# An antibody Fv against a Streptomyces LuxR-type regulator

An arginine on a loop just beyond a helix marks this site on a LuxR C-terminal-related transcriptional regulator from an unclassified Streptomyces. All structures and binding outcomes here are computed, and none comes from an assay.

Target, possibly a single domain: MWARAIFDLYWDRATPWPALARAAGSAVTSARQREILHELEAGYSQQQAARRLGLAERTVTKELAELRSELRARTLYQVMAWWGRSTERQLP

Starting Fv: VH: EVQLVESGGGLVQPGGSLRLSCAASGFNIREYRMNWVRQAPGKGLEWVSYISKSGSFVYYADSVKGRFTISRDNAKNSLYLQMNSLRAEDTAVYYCAREDGDDSFSYFLKHWGQGTLVTVSS VL: DIQLTQSPSSLSASVGDRVTITCQASQDIQKWINWYQQKPGKAPKLLIYDADHLHTGVPSRFSGSGSGTDFTFTISSLQPEDIATYYCQQDGNHGQLTFGGGTKVEIK

A model of the two together, with the target as the first chain:
């Protein structure tokens, strides 16, 4: 029973073709957040990332705060550690 | 005033399914991470699941992983728990809880409903 | 999974007594532990967050301390309305939250 239930839910989470589209739409990060994270991973400060992306500094701060909330992270270092292991780095 | 009202509990046989609902009022659920916590009769609290503000990030206790699905409908201001392949050990009062403290990077369950009883018995 | 071992499982004390409850985590959780009070037939109520922060409106006789793996919850002078079960809870960084087993506090 328990093993069967796990198999059934695993199968439901296997990514059929339409679910791949929804999974991309359900990504933890937004496209804007991913742009910011790429800049930070490259070594730019938040201020430098804001300039390079044409964003207000407060927009960068807000986007990172929203992402920390989604990840239940307390620091940017925890966000970047998650990002470094995340397949979301591959999303557009 | 902040209120959370759970519904959908009842008597179900082992292997059955139930869907719990939690209707929120007095706040926009979309601004908060939400949790399910259960308590078997005469026992302690057991965290079951949480879901992020957007619904994109979910976690489950190992005891329910693969059988339970948390979801939210922010437009309806509601939280859900789909429970499949129910077992006797799932018998409990199920609470819906709002997680607060995000602005200060603190995470605690500030507001709770009064719970809905799920009984899994032959 | 982070396990929380709460001690004692129950205790009895007189009104005015100092009550101490401990919570031990199976690994370092820094200060990220919360304490809840649950009275019979009611939903839990938050008392303390982040080990030692008293939540708004909670009487000052309640306090918490500790970091790392060892945490303490204290009622400096037990009152009749403090009859309840108390739970510690860690707020896992990877989405796995756990509660301690609870401590039932009774008045002699």
């Amino acid at each position: 029973m328990w093993a069967r239930a796990i198999f059934d839910l695993y199968w439901d989470r296997a990514t059929p073709w339409p679910a791949l589209a929804r999974a991309a739409g359900s990504a933890v990060t937004s496209a804007r957040q991913r742009e910011i994270l790429h800049e930070l991973e490259a070594g730019y400060s938040q201020q430098q990332a804001a300039r390079r992306l044409g964003l207000a500094e407060r927009t960068v701060t807000k986007e990172l705060a929203e992402l920390r909330s989604e990840l239940r992270a307390r620091t940017l270092y925890q966000v970047m550690a998650w990002w470094g292991r995340s397949t979301e780095r591959q999303l557009p | 005033e902040v209120q959370l009202v759970e519904s959908g509990g009842g008597l179900v046989q082992p292997g059955g399914s139930l869907r719990l609902s939690c209707a929120a009022s007095g706040f926009n659920i979309r601004e908060y991470r939400m949790n399910w916590v259960r308590q078997a009769p005469g026992k302690g609290l057991e965290w079951v699941s949480y879901i992020s503000k957007s619904g994109s990030f979910v976690y489950y206790a190992d005891s329910v992983k693969g059988r339970f699905t948390i979801s939210r409908d922010n437009a309806k201001n509601s939280l859900y728990l789909q429970m499949n392949s129910l077992r006797a050990e799932d018998t409990a009062v199920y609470y819906c809880a709002r997680e607060d403290g995000d602005d200060s990077f603190s995470y605690f369950l500030k507001h709770w409903g009064q719970g809905t009883l799920v009984t899994v018995s032959s | 999974d982070i396990q929380l071992t709460q001690s004692p499982s129950s205790l009895s004390a007189s009104v005015g007594d100092r009550v101490t409850i401990t919570c031990q985590a199976s690994q370092d959780i820094q200060k990220w532990i919360n304490w809840y009070q649950q009275k019979p037939g009611k939903a839990p109520k938050l008392l303390i967050y982040d080990a030692d922060h008293l939540h708004t409106g909670v009487p000052s006789r309640f306090s918490g301390s500790g970091s790392g793996t060892d945490f303490t919850f204290t009622i400096s002078s037990l009152q009749p309305e403090d009859i309840a079960t108390y739970y510690c809870q860690q707020d896992g960084n990877h989405g796995q939250l756990t509660f301690g087993g609870g401590t039932k506090v009774e008045i002699k």

H: and L: mark the heavy and light chains, each numbered sequentially. Unprefixed residues, including that arginine, R72, belong to the target.

## 1. H:F57V

H:F57, in CDR-H2, lies against V28 and L71. Against the starting design, the valine mutant wins on predicted affinity and becomes the running best.

Valine keeps those contacts and adds E70. The Fv resettles, with H:Y50 and H:Y59 hydrogen-bonding to target backbone and L:D50 pairing with R74. A smaller hydrophobe probably allows a closer fit.

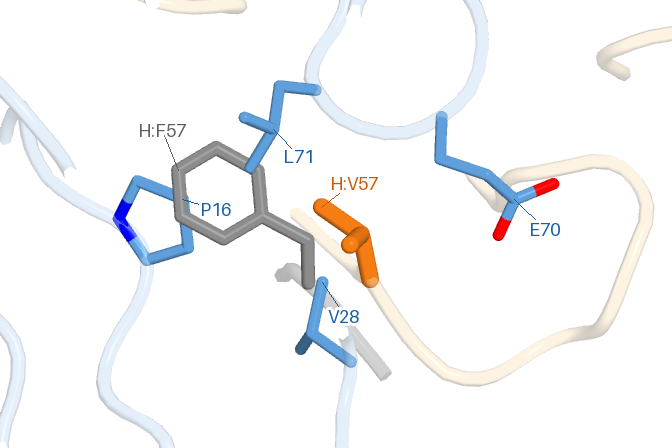
H:F57V near V28, E70 and L71, with the old side chain gray, the new one orange and target residues blue. These views use one predicted model apiece and draw its polar contacts as dashes; the description keeps to bonds found in a majority of the models.

## 2. H:Y50K and H:S52T

In CDR-H2, H:Y50 touches R72 and hydrogen-bonds to the S69 and E70 backbone, while H:S52 bonds to E70. Predicted outcome: a large loss of affinity.

No reliable pose emerges. Lysine may repel R72, or threonine may crowd E70.

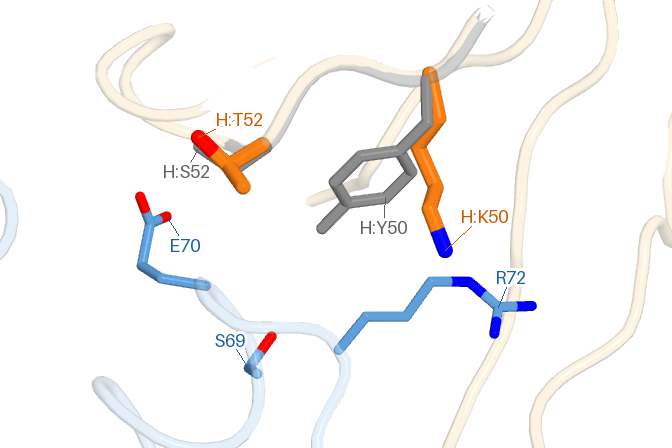
H:Y50K and H:S52T laid onto the earlier pose, near S69, E70 and R72.

## 3. H:R33N

H:R33, in CDR-H1, hydrogen-bonds to S69. One would expect this mutant to bind more tightly than the running best, which it replaces.

Asparagine bonds to the S69 backbone, and L:H94 gains contact with L71 and A73. The arginine started close to R72, so removing its like charge may help.

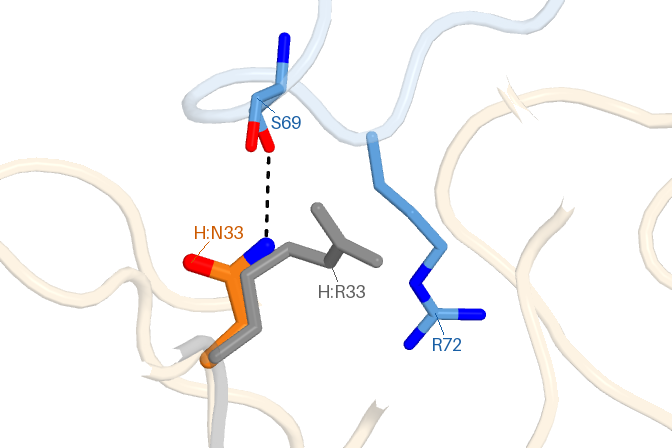
H:R33N beside S69 and R72.

## 4. H:S54D and L:W32I

H:S54, in CDR-H2, hydrogen-bonds to E70 through backbone and side chain; L:W32, in CDR-L1, rests against R74. The mutant loses heavily on predicted affinity.

Its placement is uncertain. Aspartate could repel E70, and isoleucine lacks the aromatic face that suits an arginine.

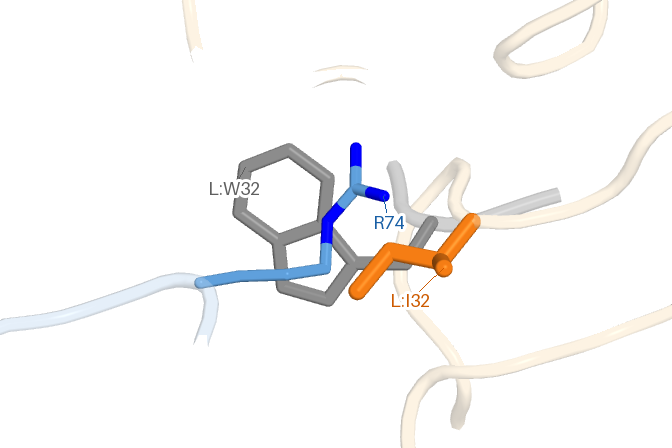
L:W32I beside R74.

## 5. L:D91W and L:G92Y

In CDR-L3, L:D91 forms a salt bridge with R74, and the L:G92 backbone bonds to Q78. The predicted result is a steep drop in affinity.

Tryptophan touches R74 without balancing its charge, while tyrosine preserves the Q78 bond. The lost bridge is a plausible cause, though added bulk may also matter.

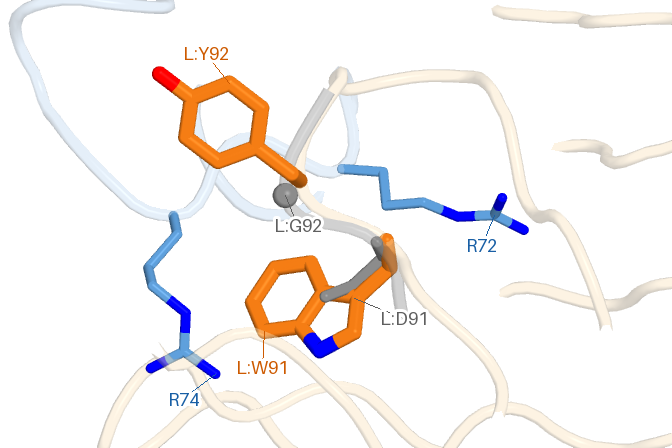
L:D91W and L:G92Y near R72 and R74.

## 6. H:Y50E and H:S52G

H:Y50 contacts R72 and the S69 and E70 backbone; H:S52 bonds to E70. One would expect this mutant to bind far more weakly than the running best.

It has no dependable pose. An acid near R72 apparently cannot make up for removing both the tyrosine ring and the serine hydroxyl.

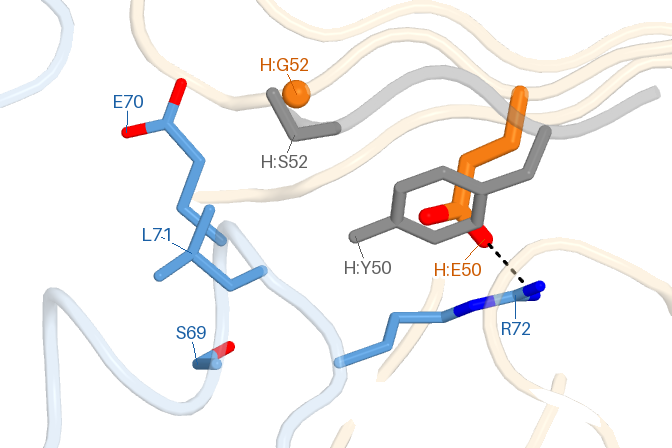
H:Y50E and H:S52G near S69, E70, L71 and R72.

## 7. H:K53E and L:L97R

H:K53, in CDR-H2, only grazes S69 and E70, while L:L97, in CDR-L3, leans on R72. Against the running best, the mutant loses by a wide margin on predicted affinity.

The binding mode is unresolved. Each substitution risks repulsion, glutamate from E70 and arginine from R72.

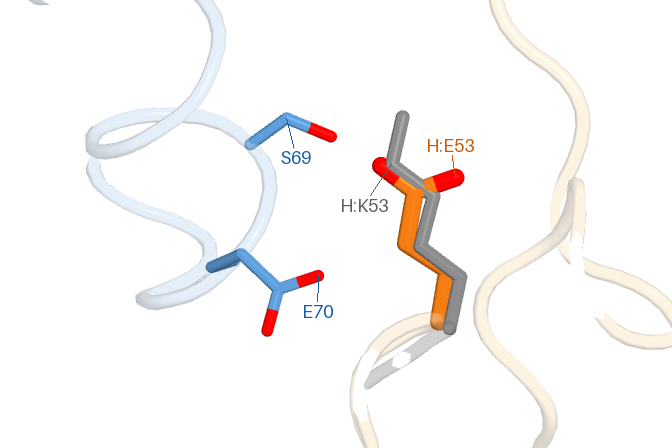
H:K53E laid onto the earlier pose, near S69 and E70.

## 8. L:H94D

L:H94, in CDR-L3, bonds to the L71 backbone and touches L71, A73 and Q78. Predicted outcome: a loss of affinity.

Aspartate makes no lasting contact, and the bond from L:G92 to Q78 disappears. A short, charged side chain seems poorly suited to this partly nonpolar patch.

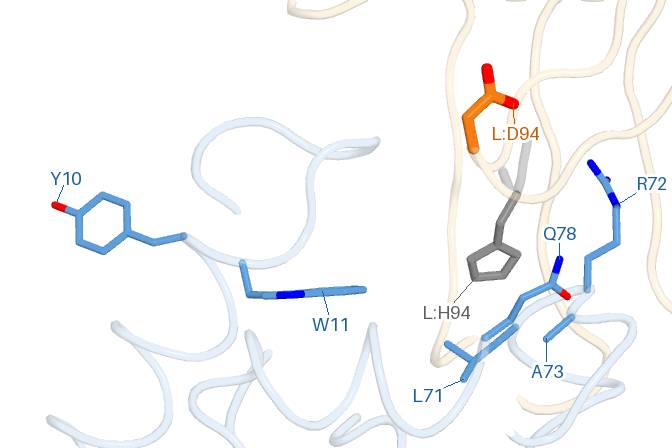
L:H94D near L71, R72, A73 and Q78.

## 9. H:S56K and H:G101K

H:S56, in CDR-H2, touches V28 and bonds to E70; H:G101, in CDR-H3, has no consistent partner. Tighter binding is expected, and both substitutions carry forward.

H:K56 stays against V28 and bonds to the A27 backbone, H:K101 reaches S69, and L:H94 gains W82. Longer side chains may widen the interface, though neither lysine can be credited alone.

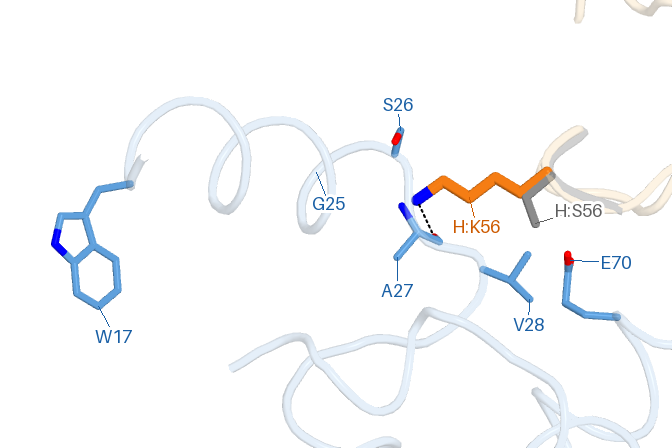
H:S56K near A27, V28 and E70.

## 10. L:H94F and L:L97W

L:H94 bonds to the L71 backbone and meets L71, A73, Q78 and W82, while L:L97 touches R72. The mutant wins on predicted affinity and becomes the running best.

Phenylalanine covers L71, R72, A73 and Q78, and its backbone bonds to R72. Tryptophan also lies against R72, as H:Y59 now does, and H:S106 gains a bond to R74. Together the new rings probably enclose R72 better, since aromatic faces interact well with its flat, charged end.

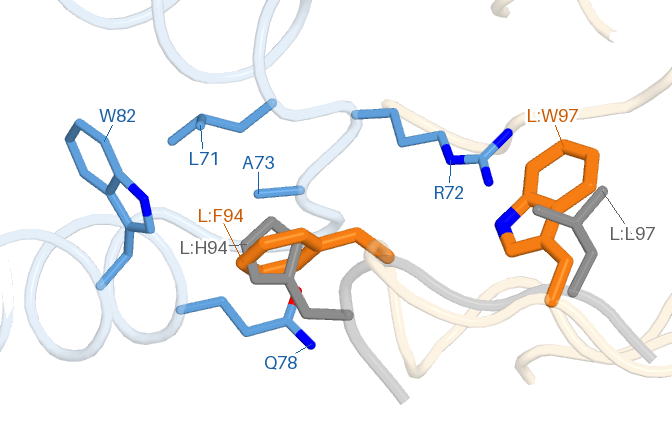
L:H94F and L:L97W near L71, R72, A73, Q78 and W82.

## 11. H:F105W and L:D50P

H:F105, in CDR-H3, touches A65 and R68 and makes a backbone bond to R74. L:D50, in CDR-L2, forms a salt bridge with R74. The prediction is a large loss of affinity.

Tryptophan covers more target surface, but proline has no stable contact, and H:S106 also releases R74. Weaker polar pairing with R74 may outweigh the extra coverage.

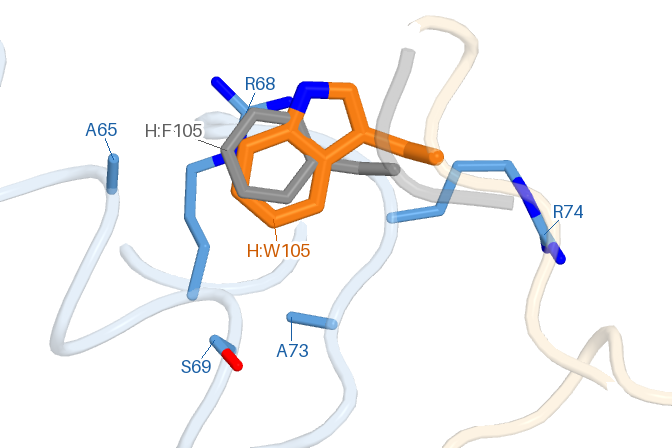
H:F105W near A65, R68, S69 and R74.

## 12. H:Y50F and L:G92L

H:Y50 touches R72 and bonds to the E70 backbone; the L:G92 backbone bonds to Q78. One would expect much weaker binding from this mutant.

Phenylalanine keeps R72 but has no hydroxyl for E70, and leucine only brushes Q78. H:F105 and H:S106 also lose their bonds to R74. Either substitution could be responsible.

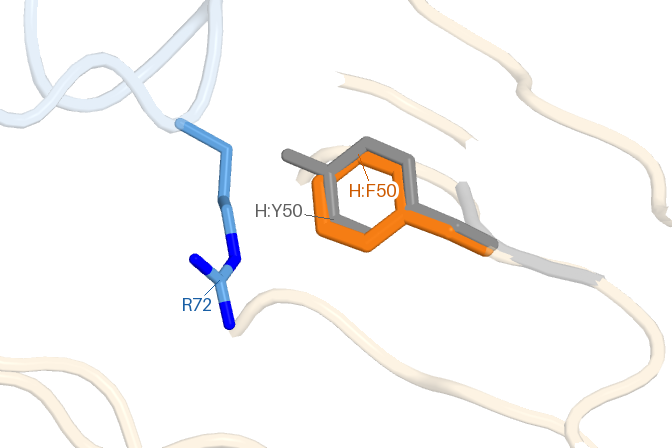
H:Y50F beside R72, with the old binder laid onto the new pose.

## 13. H:V57Y and H:Y107M

H:V57 contacts V28, E70 and L71. H:Y107, in CDR-H3, spans R72 through R74 and bonds to the R68 and A73 backbone. The mutant falls far behind the running best on predicted affinity.

The Fv moves, tyrosine loses E70, and methionine retains only R74. Renewed bulk at H:57 and the missing H:Y107 hydrogen bonds may both contribute.

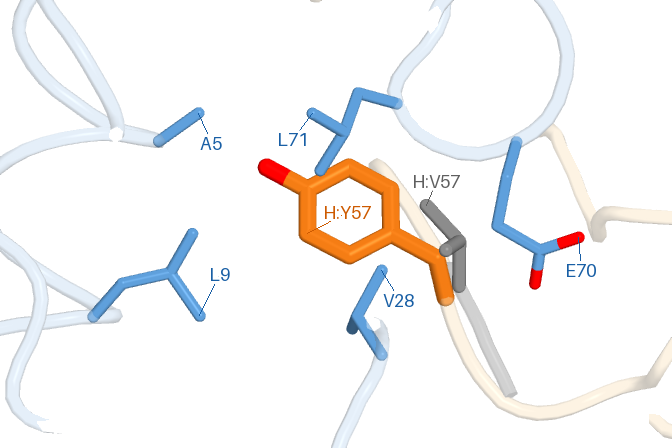
H:V57Y near V28, E70 and L71, with the old binder laid onto the new pose.

## 14. H:V57S

H:V57 sits against V28, E70 and L71. Predicted outcome: a large loss of affinity.

The Fv changes position, and serine touches E70 and makes a backbone bond to it, but leaves V28 and L71. Smallness alone thus seems insufficient: the position appears to need a compact hydrophobe.

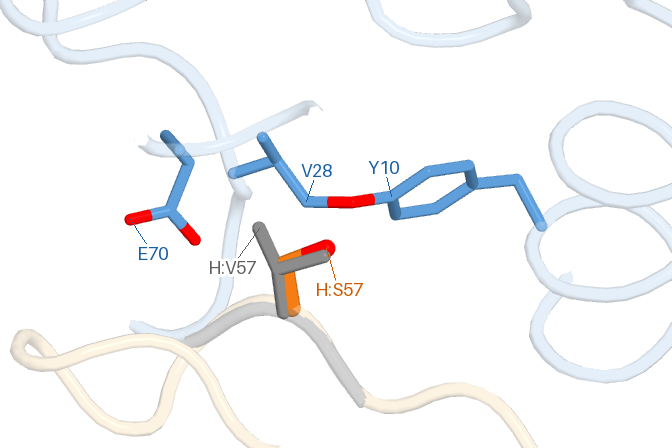
H:V57S near V28 and E70, with the old binder laid onto the new pose.

## 15. L:D50E

L:D50 forms a salt bridge with R74. With glutamate there, the Fv is expected to bind far more weakly.

The longer acid finds no steady partner, H:S106 loses R74, and H:Y59 and H:E99 lose close contact with R72. The bridge appears to depend on length as well as charge.

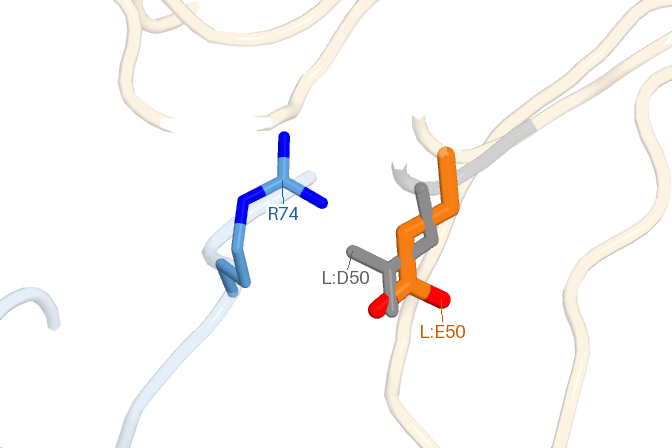
L:D50E beside R74.

## 16. H:K101E and H:S106A

In CDR-H3, H:K101 touches S69 and H:S106 bonds to R74. The mutant roughly ties on predicted affinity, so the running best stays.

Glutamate and H:K53 both gain bonds to S69, while alanine hardly reaches R74. Either both positions tolerate these changes or their effects cancel.

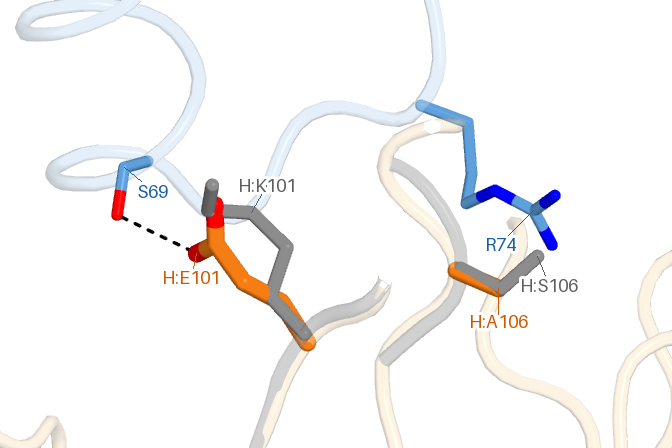
H:K101E and H:S106A near S69 and R74.

## 17. H:S106D

H:S106 hydrogen-bonds to R74. The predicted outcome for aspartate is a sharp loss of affinity.

It forms a salt bridge with R68 instead, and the Fv shifts, loosening contacts with A65, S69 and R72. Since the alanine mutant holds its ground without the R74 bond, this displacement is the likelier cause.

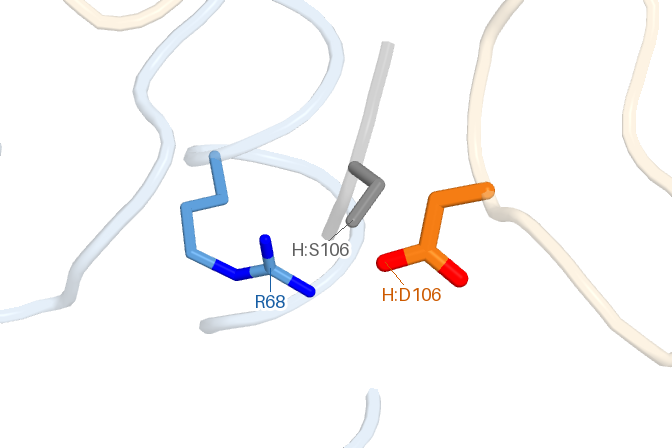
H:S106D beside R68, with the old binder laid onto the new pose.

## What this target wants

The best design overall is mutant 10, carrying H:R33N, H:S56K, H:F57V, H:G101K, L:H94F and L:L97W. It is predicted to bind far more tightly than the start, with a confidently modelled interface.

Final Fv: VH: EVQLVESGGGLVQPGGSLRLSCAASGFNIREYNMNWVRQAPGKGLEWVSYISKSGKVVYYADSVKGRFTISRDNAKNSLYLQMNSLRAEDTAVYYCAREDKDDSFSYFLKHWGQGTLVTVSS VL: DIQLTQSPSSLSASVGDRVTITCQASQDIQKWINWYQQKPGKAPKLLIYDADHLHTGVPSRFSGSGSGTDFTFTISSLQPEDIATYYCQQDGNFGQWTFGGGTKVEIK

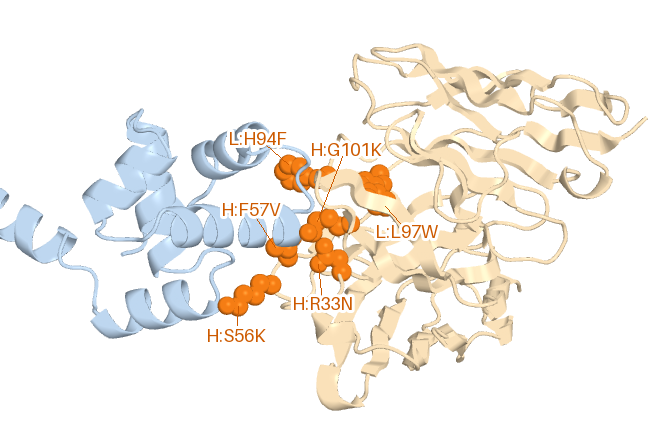
The whole final complex, with the target pale blue, the binder pale orange and side chains that differ from the start as orange spheres.

The predictions favor surrounding R72 with aromatics (H:Y50, H:Y59, H:Y107, L:F94 and L:W97), with H:E99 balancing its charge and neutral asparagine at H:33. At R74 they favor the aspartates L:D50 and L:D91 alongside the L:W32 ring. E70 is held by H:S52, H:S54 and the H:Y50 hydroxyl, while V28 and L71 suit a compact hydrophobe at H:57. At the edge, H:K56 and H:K101 accompany a predicted gain, though H:101 may not need a positive charge.

The predictions argue against serine or a large ring at H:57, aspartate at L:94 or H:106, and even glutamate at L:50. On the weaker evidence of paired substitutions, they also discourage positive charge beside R72, negative charge beside E70, bulk at L:92, and replacing H:Y50 or H:Y107.